# Reading an antibody interface with an Nlp family regulator

The surface this antibody covered was a patch of helices and loops, with a histidine among prolines and isoleucines, flanked by lysines and a polar loop. It belonged to our target, an Nlp family transcriptional regulator from Hyphomicrobiales. Every structure and binding outcome here was computed, not measured.

The target: MHEADILAAVRKSDFRFLPAIAQRYGVTDVALRASFKRPQLRAEKAISKALKIPLHILWPERWSPTGERLVRRGRTAKRAA

The starting antibody Fv: VH: QVQLVQSGAEVKKPGSSVKVSCKASGYNFRYSDIEWVRQAPGQGLEWMGIIVPIYGKTDYNQRFKGRVTITADESTSTAYMELSSLRSEDTAVYYCARMYVILDEYESLWGQGTLVTVSS VL: DIVMTQTPLSLSVTPGQPASISCRSSQSLLSLLGGSYLHWYLQKPGQSPQLLIYEVSNRASGVPDRFSGSGSGTDFTLKISRVEAEDVGVYYCMQFKGFPLTFGQGTKLEIK

Predicted structure:
Amino acid sequence: MHEADILAAVRKSDFRFLPAIAQRYGVTDVALRASFKRPQLRAEKAISKALKIPLHILWPERWSPTGERLVRRGRTAKRAA
Amino acid sequence: QVQLVQSGAEVKKPGSSVKVSCKASGYNFRYSDIEWVRQAPGQGLEWMGIIVPIYGKTDYNQRFKGRVTITADESTSTAYMELSSLRSEDTAVYYCARMYVILDEYESLWGQGTLVTVSS
Amino acid sequence: DIVMTQTPLSLSVTPGQPASISCRSSQSLLSLLGGSYLHWYLQKPGQSPQLLIYEVSNRASGVPDRFSGSGSGTDFTLKISRVEAEDVGVYYCMQFKGFPLTFGQGTKLEIK
Repeated sequence: MHEADILAAVRKSDFRFLPAIAQRYGVTDVALRASFKRPQLRAEKAISKALKIPLHILWPERWSPTGERLVRRGRTAKRAA
Repeated sequence: QVQLVQSGAEVKKPGSSVKVSCKASGYNFRYSDIEWVRQAPGQGLEWMGIIVPIYGKTDYNQRFKGRVTITADESTSTAYMELSSLRSEDTAVYYCARMYVILDEYESLWGQGTLVTVSS
Repeated sequence: DIVMTQTPLSLSVTPGQPASISCRSSQSLLSLLGGSYLHWYLQKPGQSPQLLIYEVSNRASGVPDRFSGSGSGTDFTLKISRVEAEDVGVYYCMQFKGFPLTFGQGTKLEIK
């Protein structure tokens, strides 16, 4: 899904904002925001639970329809940070 | 109420086609997938394929290559499975299902099944 | 295709006694994240299949704690600590590591 569509789904949810998701699922707001740019395993799972949208729908390049993690070590921009 | 409701039983002749519908309700059809599984009388379960409606993506079991077409209509929240060139071996109960599980949010969900009988 | 093999194919159990069902895969079902891609389904007489155990060992909602799953890689086991009359049906293991998704042949559980 496009980032704008994910954020719209967040605003329509019972959480309304990313900080509420962060608090509910024990992830940082920074990790949630980073998940739109690069792979963030725990943040991705938190958003999927909060929105009730499967991981492979949210991020088809990161998750297979069977729930397999497709992103390999070293494919993220996070390596340099 | 979250549910998958399928079309009624059908009797078909060999060489014809059947199209089974699967209407979803109680959840966002666009943001989910639908899988099809069949079960011949007294036999086990056989996975046929999947559609991901938001992306229009399908994957099929090669066993059915060229005979199975899975489609989705978002405006009616309905998935379809069409099986062509029917044979007597295609007599089975056909299920639609959501087999992807999200803990605490979604559960695995199966339609009631559609009996398709192929006979001369 | 990944072949799933169940043993036994049928099982007749006295109420209150334990039951155990084995499932083997022709390829490793290990995830890069350390789990295995295996579910167990129960199909009660006249019903659609229902999820029983997901990801090897996690009970689906509403499944009694007398059901447990174990295993890793290629060998998996479903156990029922005390069989009850409502447990009658056909049990299937299913791999979801890759397409096509494949089921074991099924194990029919009956009450003696």

Numbering ran sequentially along each chain. I'll call antibody residues heavy or light; all others are the target's.

## Heavy Y to V at position 55

Computationally, the mutant carrying Y to V at heavy position 55 bound less well than the start. In CDR-H2, the tyrosine had hydrogen-bonded to the backbone of target M1 and I57 and rested against I57 and P60. Valine could not be placed reliably, but its side chain offered neither ring nor hydroxyl.

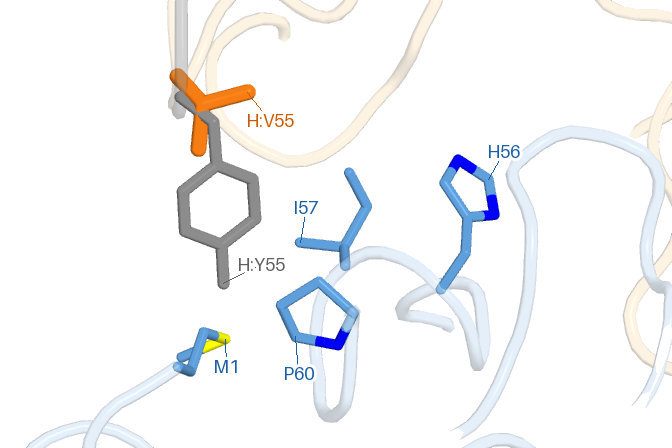
Heavy Y (gray) to V (orange) at position 55, with target M1, H56, I57 and P60 in blue. The close-ups each come from a single predicted structure, whose polar contacts are dashed; some don't hold up in repeat predictions, and the text doesn't count them.

## Heavy Y to E at position 100 and Y to R at position 106

With these two CDR-H3 changes, predicted binding was far weaker. Heavy Y100 had lain against P54 and H56, while heavy Y106 had touched K52 and hydrogen-bonded to its backbone. The new arrangement was uncertain, and neither change could be blamed alone.

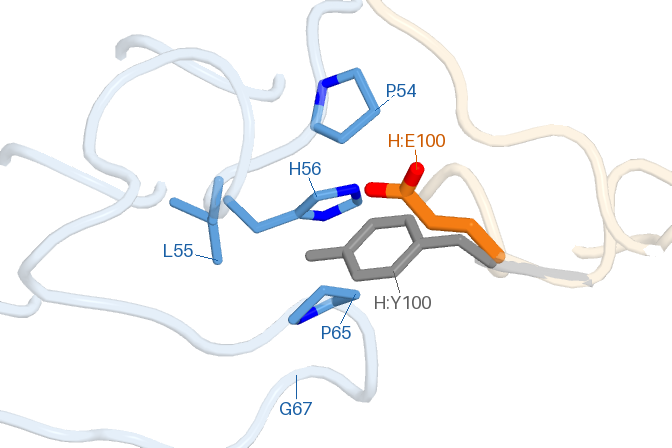
Heavy Y to E at position 100, overlaid on the earlier pose, with target P54, L55 and H56.

## Heavy Y to L at position 55 and light K to L at position 97

This pair came out as reducing predicted affinity. Light K97, in CDR-L3, had only grazed T66 and E68, whereas heavy Y55 had held the target's backbone. Losing that hold plausibly mattered, though neither leucine had a dependable placement.

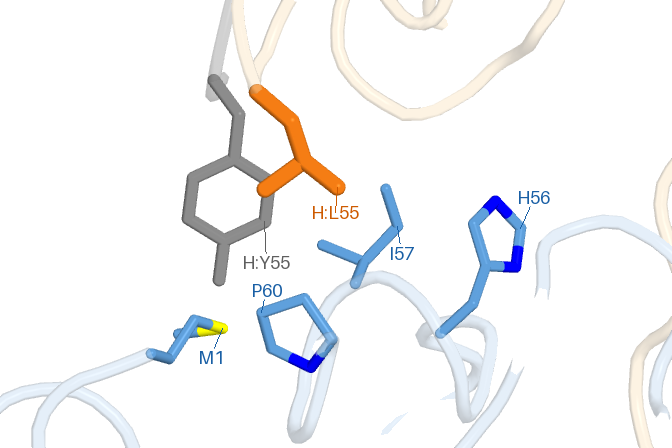
Heavy Y to L at position 55, with target M1, I57 and P60.

## Light F to L at position 96

Following F to L at light position 96, the antibody was predicted to bind about as strongly as before. This CDR-L3 residue stopped packing against T66 but kept its hydrogen bond there, which used its own backbone and needed no ring. The start remained the best design so far.

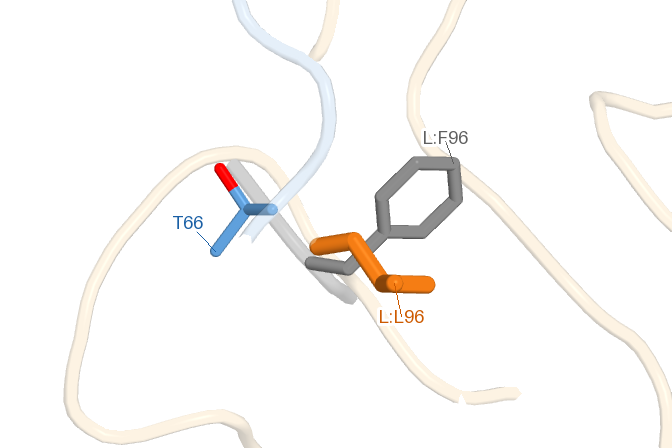
Light F to L at position 96, with target T66.

## Light Y to K at position 37

Y to K at light position 37 greatly strengthened predicted binding. In CDR-L1, tyrosine had simply leaned on E68. Lysine formed a salt bridge with it and hydrogen-bonded to the backbone of T66 and G67, and light K97 also paired with E68. A positive hydrogen-bond donor apparently suited this loop, and the change was carried forward.

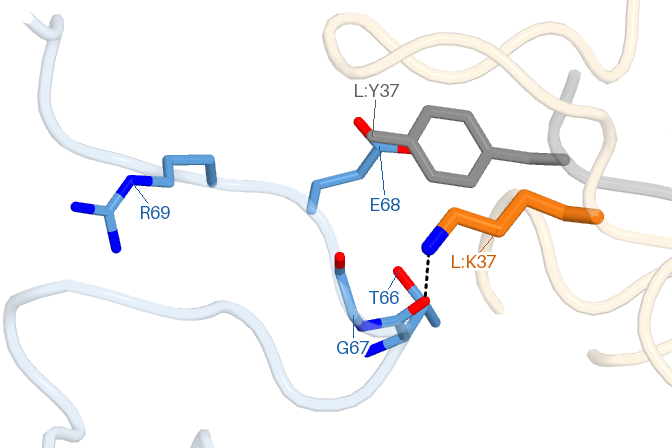
Light Y to K at position 37, with target T66, G67 and E68.

## Heavy Y to K at position 55

Computationally, the mutant with Y to K at heavy position 55 compared unfavorably with the best design so far. Lysine merely brushed P60, without the tyrosine's backbone hydrogen bonds or packing against I57. A flexible donor seemed a poor substitute for a hydroxyl on a rigid ring.

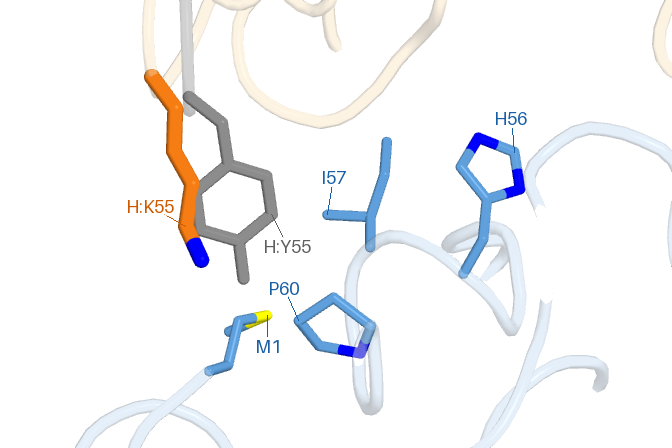
Heavy Y to K at position 55, with target M1, I57 and P60.

## Heavy Y to E at position 31 and D to Y at position 33

In this double CDR-H1 mutant, modelled binding was far weaker. Heavy Y31 had covered M1 and I53, and heavy D33 had hydrogen-bonded to H56. Charge beside hydrophobic residues or bulk beside the histidine could have hurt, but the structure was too uncertain to say.

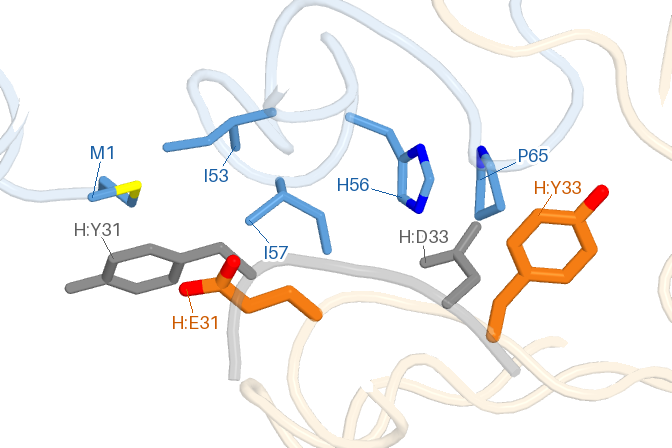
Heavy Y to E at position 31 and D to Y at position 33, with target M1, I53 and H56.

## Heavy Y to L at position 55

On its own, Y to L at heavy position 55 was classed as lowering predicted affinity. Leucine kept contact with P60 but lost I57 and the backbone hydrogen bonds. Although heavy I54 regained I57, hydrophobic contact alone appeared insufficient.

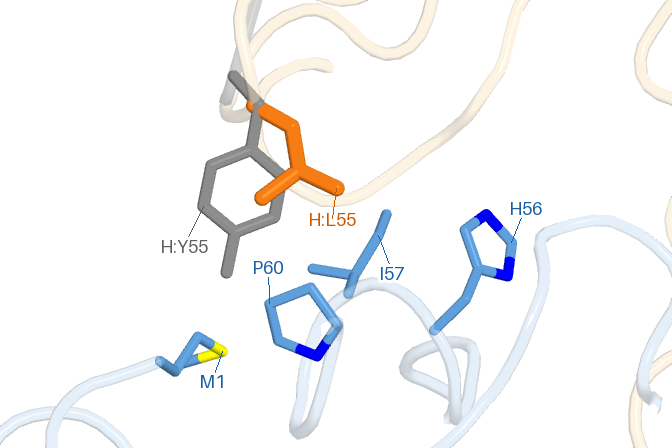
Heavy Y to L at position 55, with target M1, H56, I57 and P60.

## Heavy D to L at position 33

After D to L at heavy position 33, the antibody was expected to bind far more weakly. Leucine met P65 instead of hydrogen-bonding to H56, and heavy Y100 lost H56 too. Contacts gained elsewhere did not compensate, suggesting that the histidine needed its small, acidic partner.

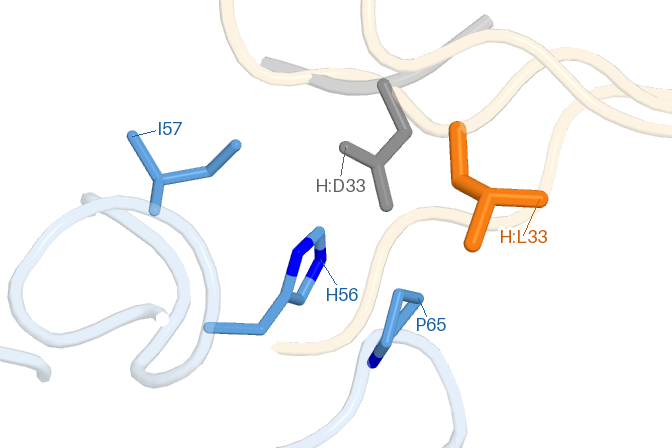
Heavy D to L at position 33, with target H56, I57 and P65.

## Light L to P at position 32 and K to F at position 37

Together, these CDR-L1 changes weakened predicted binding. Light L32 had skimmed E68 and R69; proline made no lasting contact. Phenylalanine lay against G67 and E68 without the lysine's hydrogen bonds or salt bridge, and light K97 lost its own bridge. Those polar losses offered a likely explanation.

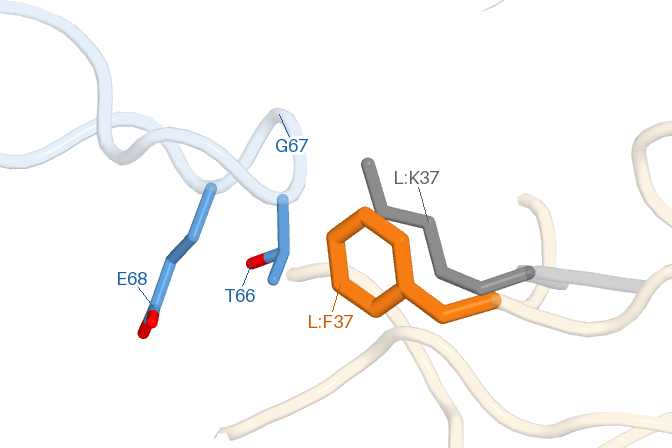
Light K to F at position 37, with target T66, G67 and E68.

## Heavy Y to D at positions 31 and 100

Computationally, the mutant carrying both aspartates bound less well than the best design so far. Heavy D31 kept I53 but lost M1. Heavy D100 kept P54 but lost H56 and a hydrogen bond to the L55 backbone. Short, charged side chains probably covered this largely nonpolar patch poorly.

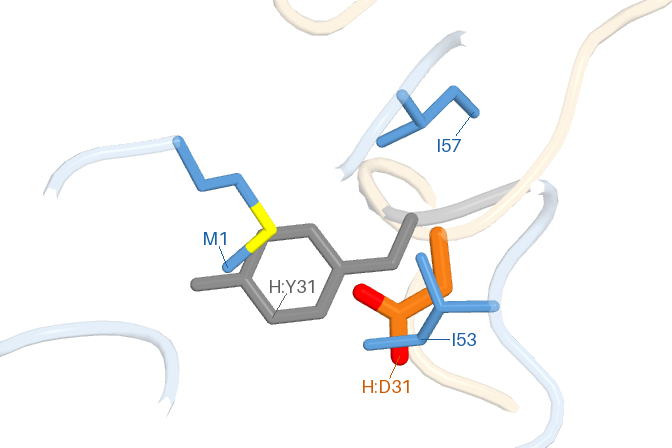
Heavy Y to D at position 31, with target M1, I53 and I57.

## Heavy V to M at position 52 and V to Y at position 101

With these two changes, predicted binding was stronger. In CDR-H2, heavy V52 had contacted I57, and the longer methionine reached H56 as well. In CDR-H3, heavy V101 had lacked a steady contact, and tyrosine just grazed P54. Other contacts came and went, so the gain could not be assigned to either change. Both were carried forward.

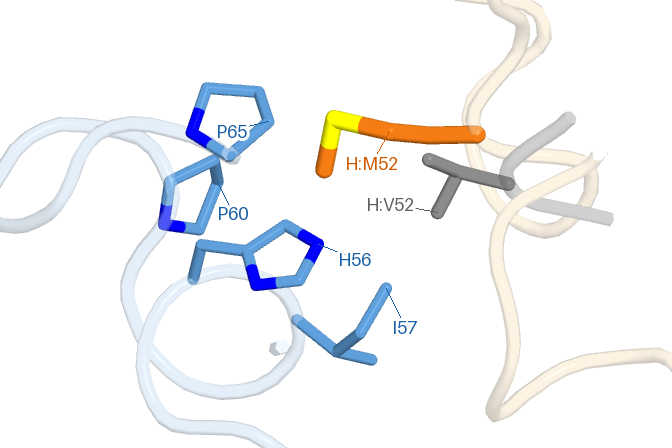
Heavy V to M at position 52, with target H56, I57, P60 and P65.

## Heavy Y to I at position 55 and light F to K at position 96

This mutant registered as sharply reducing predicted affinity. It removed the heavy Y55 hydroxyl that bonded to the target's backbone, along with the light F96 ring against P65 and T66. Neither replacement was reliably positioned, leaving their shares of the loss unknown.

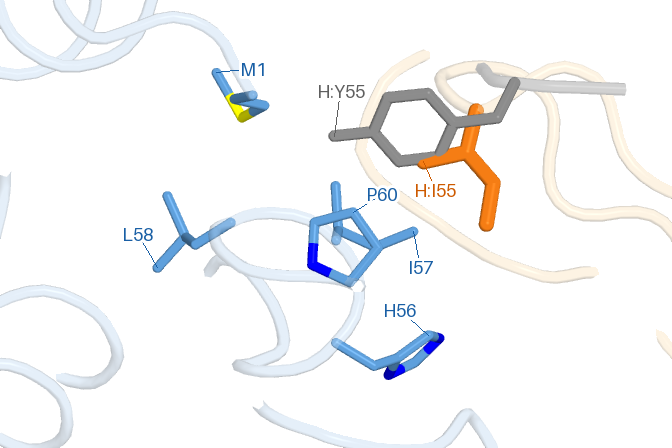
Heavy Y to I at position 55, with target M1, I57 and P60.

## Light K to F at position 37

Following K to F at light position 37 alone, modelled binding was weaker. Lysine, by then hydrogen-bonding only to the T66 backbone, gave way to a ring against G67 and E68. As with the original tyrosine, aromatic packing seemed worth less here than a polar bond.

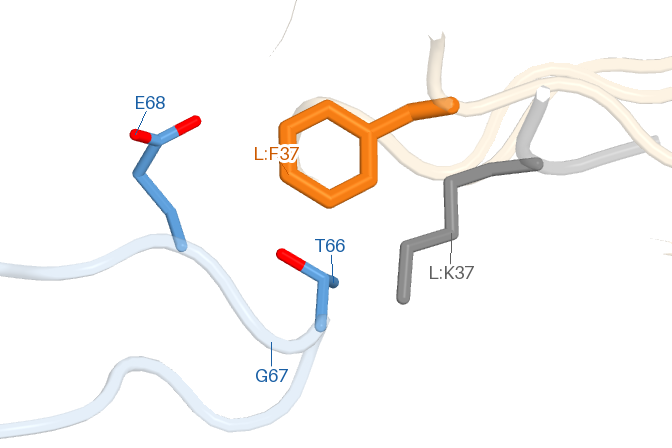
Light K to F at position 37, with target T66, G67 and E68.

## Heavy L to A at position 103

L to A at heavy position 103 strengthened predicted binding. This CDR-H3 leucine had touched K45, K49 and L55. Alanine gave up L55, kept both lysines and hydrogen-bonded through its backbone to S48. The smaller side chain may have let the loop settle closer to the helix, and the change was kept.

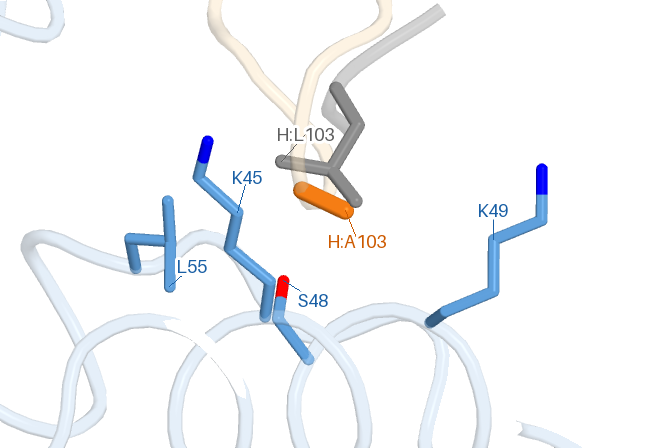
Heavy L to A at position 103, with target K45, S48, K49 and L55.

## Heavy A to K at position 103

Computationally, the mutant with A to K at heavy position 103 bound less favorably than the best design so far. The alanine's contacts with K45, S48 and K49 vanished, and lysine found no stable partner. Its length, or repulsion from the target's lysines, may have pushed it away.

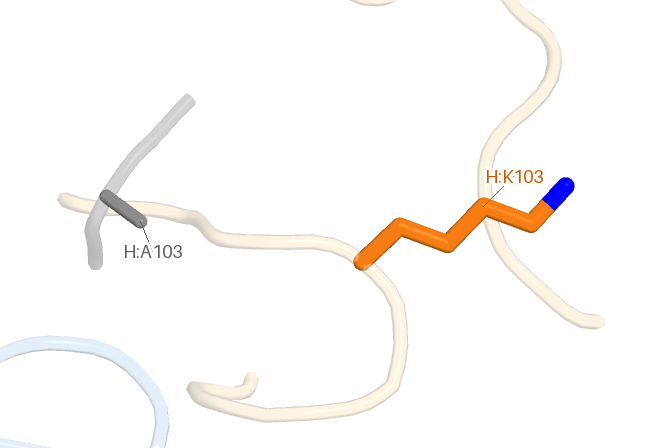
Heavy A to K at position 103, with the earlier antibody overlaid on the new pose and no target residue near enough to draw.

## What this target wanted from a binder

The best design overall combined light Y to K at position 37 with heavy V to M at position 52, V to Y at position 101 and L to A at position 103. It was predicted to bind far better than the start, with a confidently modelled interface.

Its sequence: VH: QVQLVQSGAEVKKPGSSVKVSCKASGYNFRYSDIEWVRQAPGQGLEWMGIIMPIYGKTDYNQRFKGRVTITADESTSTAYMELSSLRSEDTAVYYCARMYYIADEYESLWGQGTLVTVSS VL: DIVMTQTPLSLSVTPGQPASISCRSSQSLLSLLGGSKLHWYLQKPGQSPQLLIYEVSNRASGVPDRFSGSGSGTDFTLKISRVEAEDVGVYYCMQFKGFPLTFGQGTKLEIK

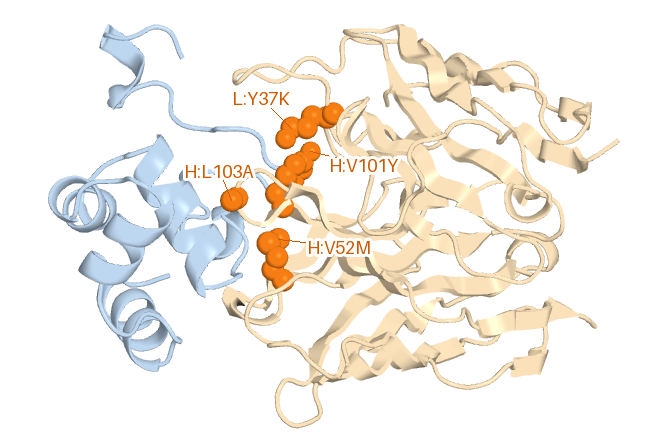
The whole final complex, with the target pale blue, the antibody pale orange and side chains differing from the start as orange spheres.

So what should you take away? Around target H56, the predictions favored an aspartate at heavy 33, with tyrosine at heavy 55 to combine packing and backbone hydrogen bonds. Tyrosines at heavy 31, 100 and 101 and methionine at heavy 52 were also favored, though only in paired changes.

On the flanks, they favored complementary charge and fit. Lysine at light 37 donated hydrogen bonds to the T66 and G67 backbone, while light K97 paired with E68. A small residue at heavy 103 sat against the helix, where heavy D104 and E105 paired with K45 and K49.

The predictions argued against replacing heavy Y55, putting a bulky, uncharged residue at heavy 33, or using an aromatic ring at light 37 or a long, positive side chain at heavy 103.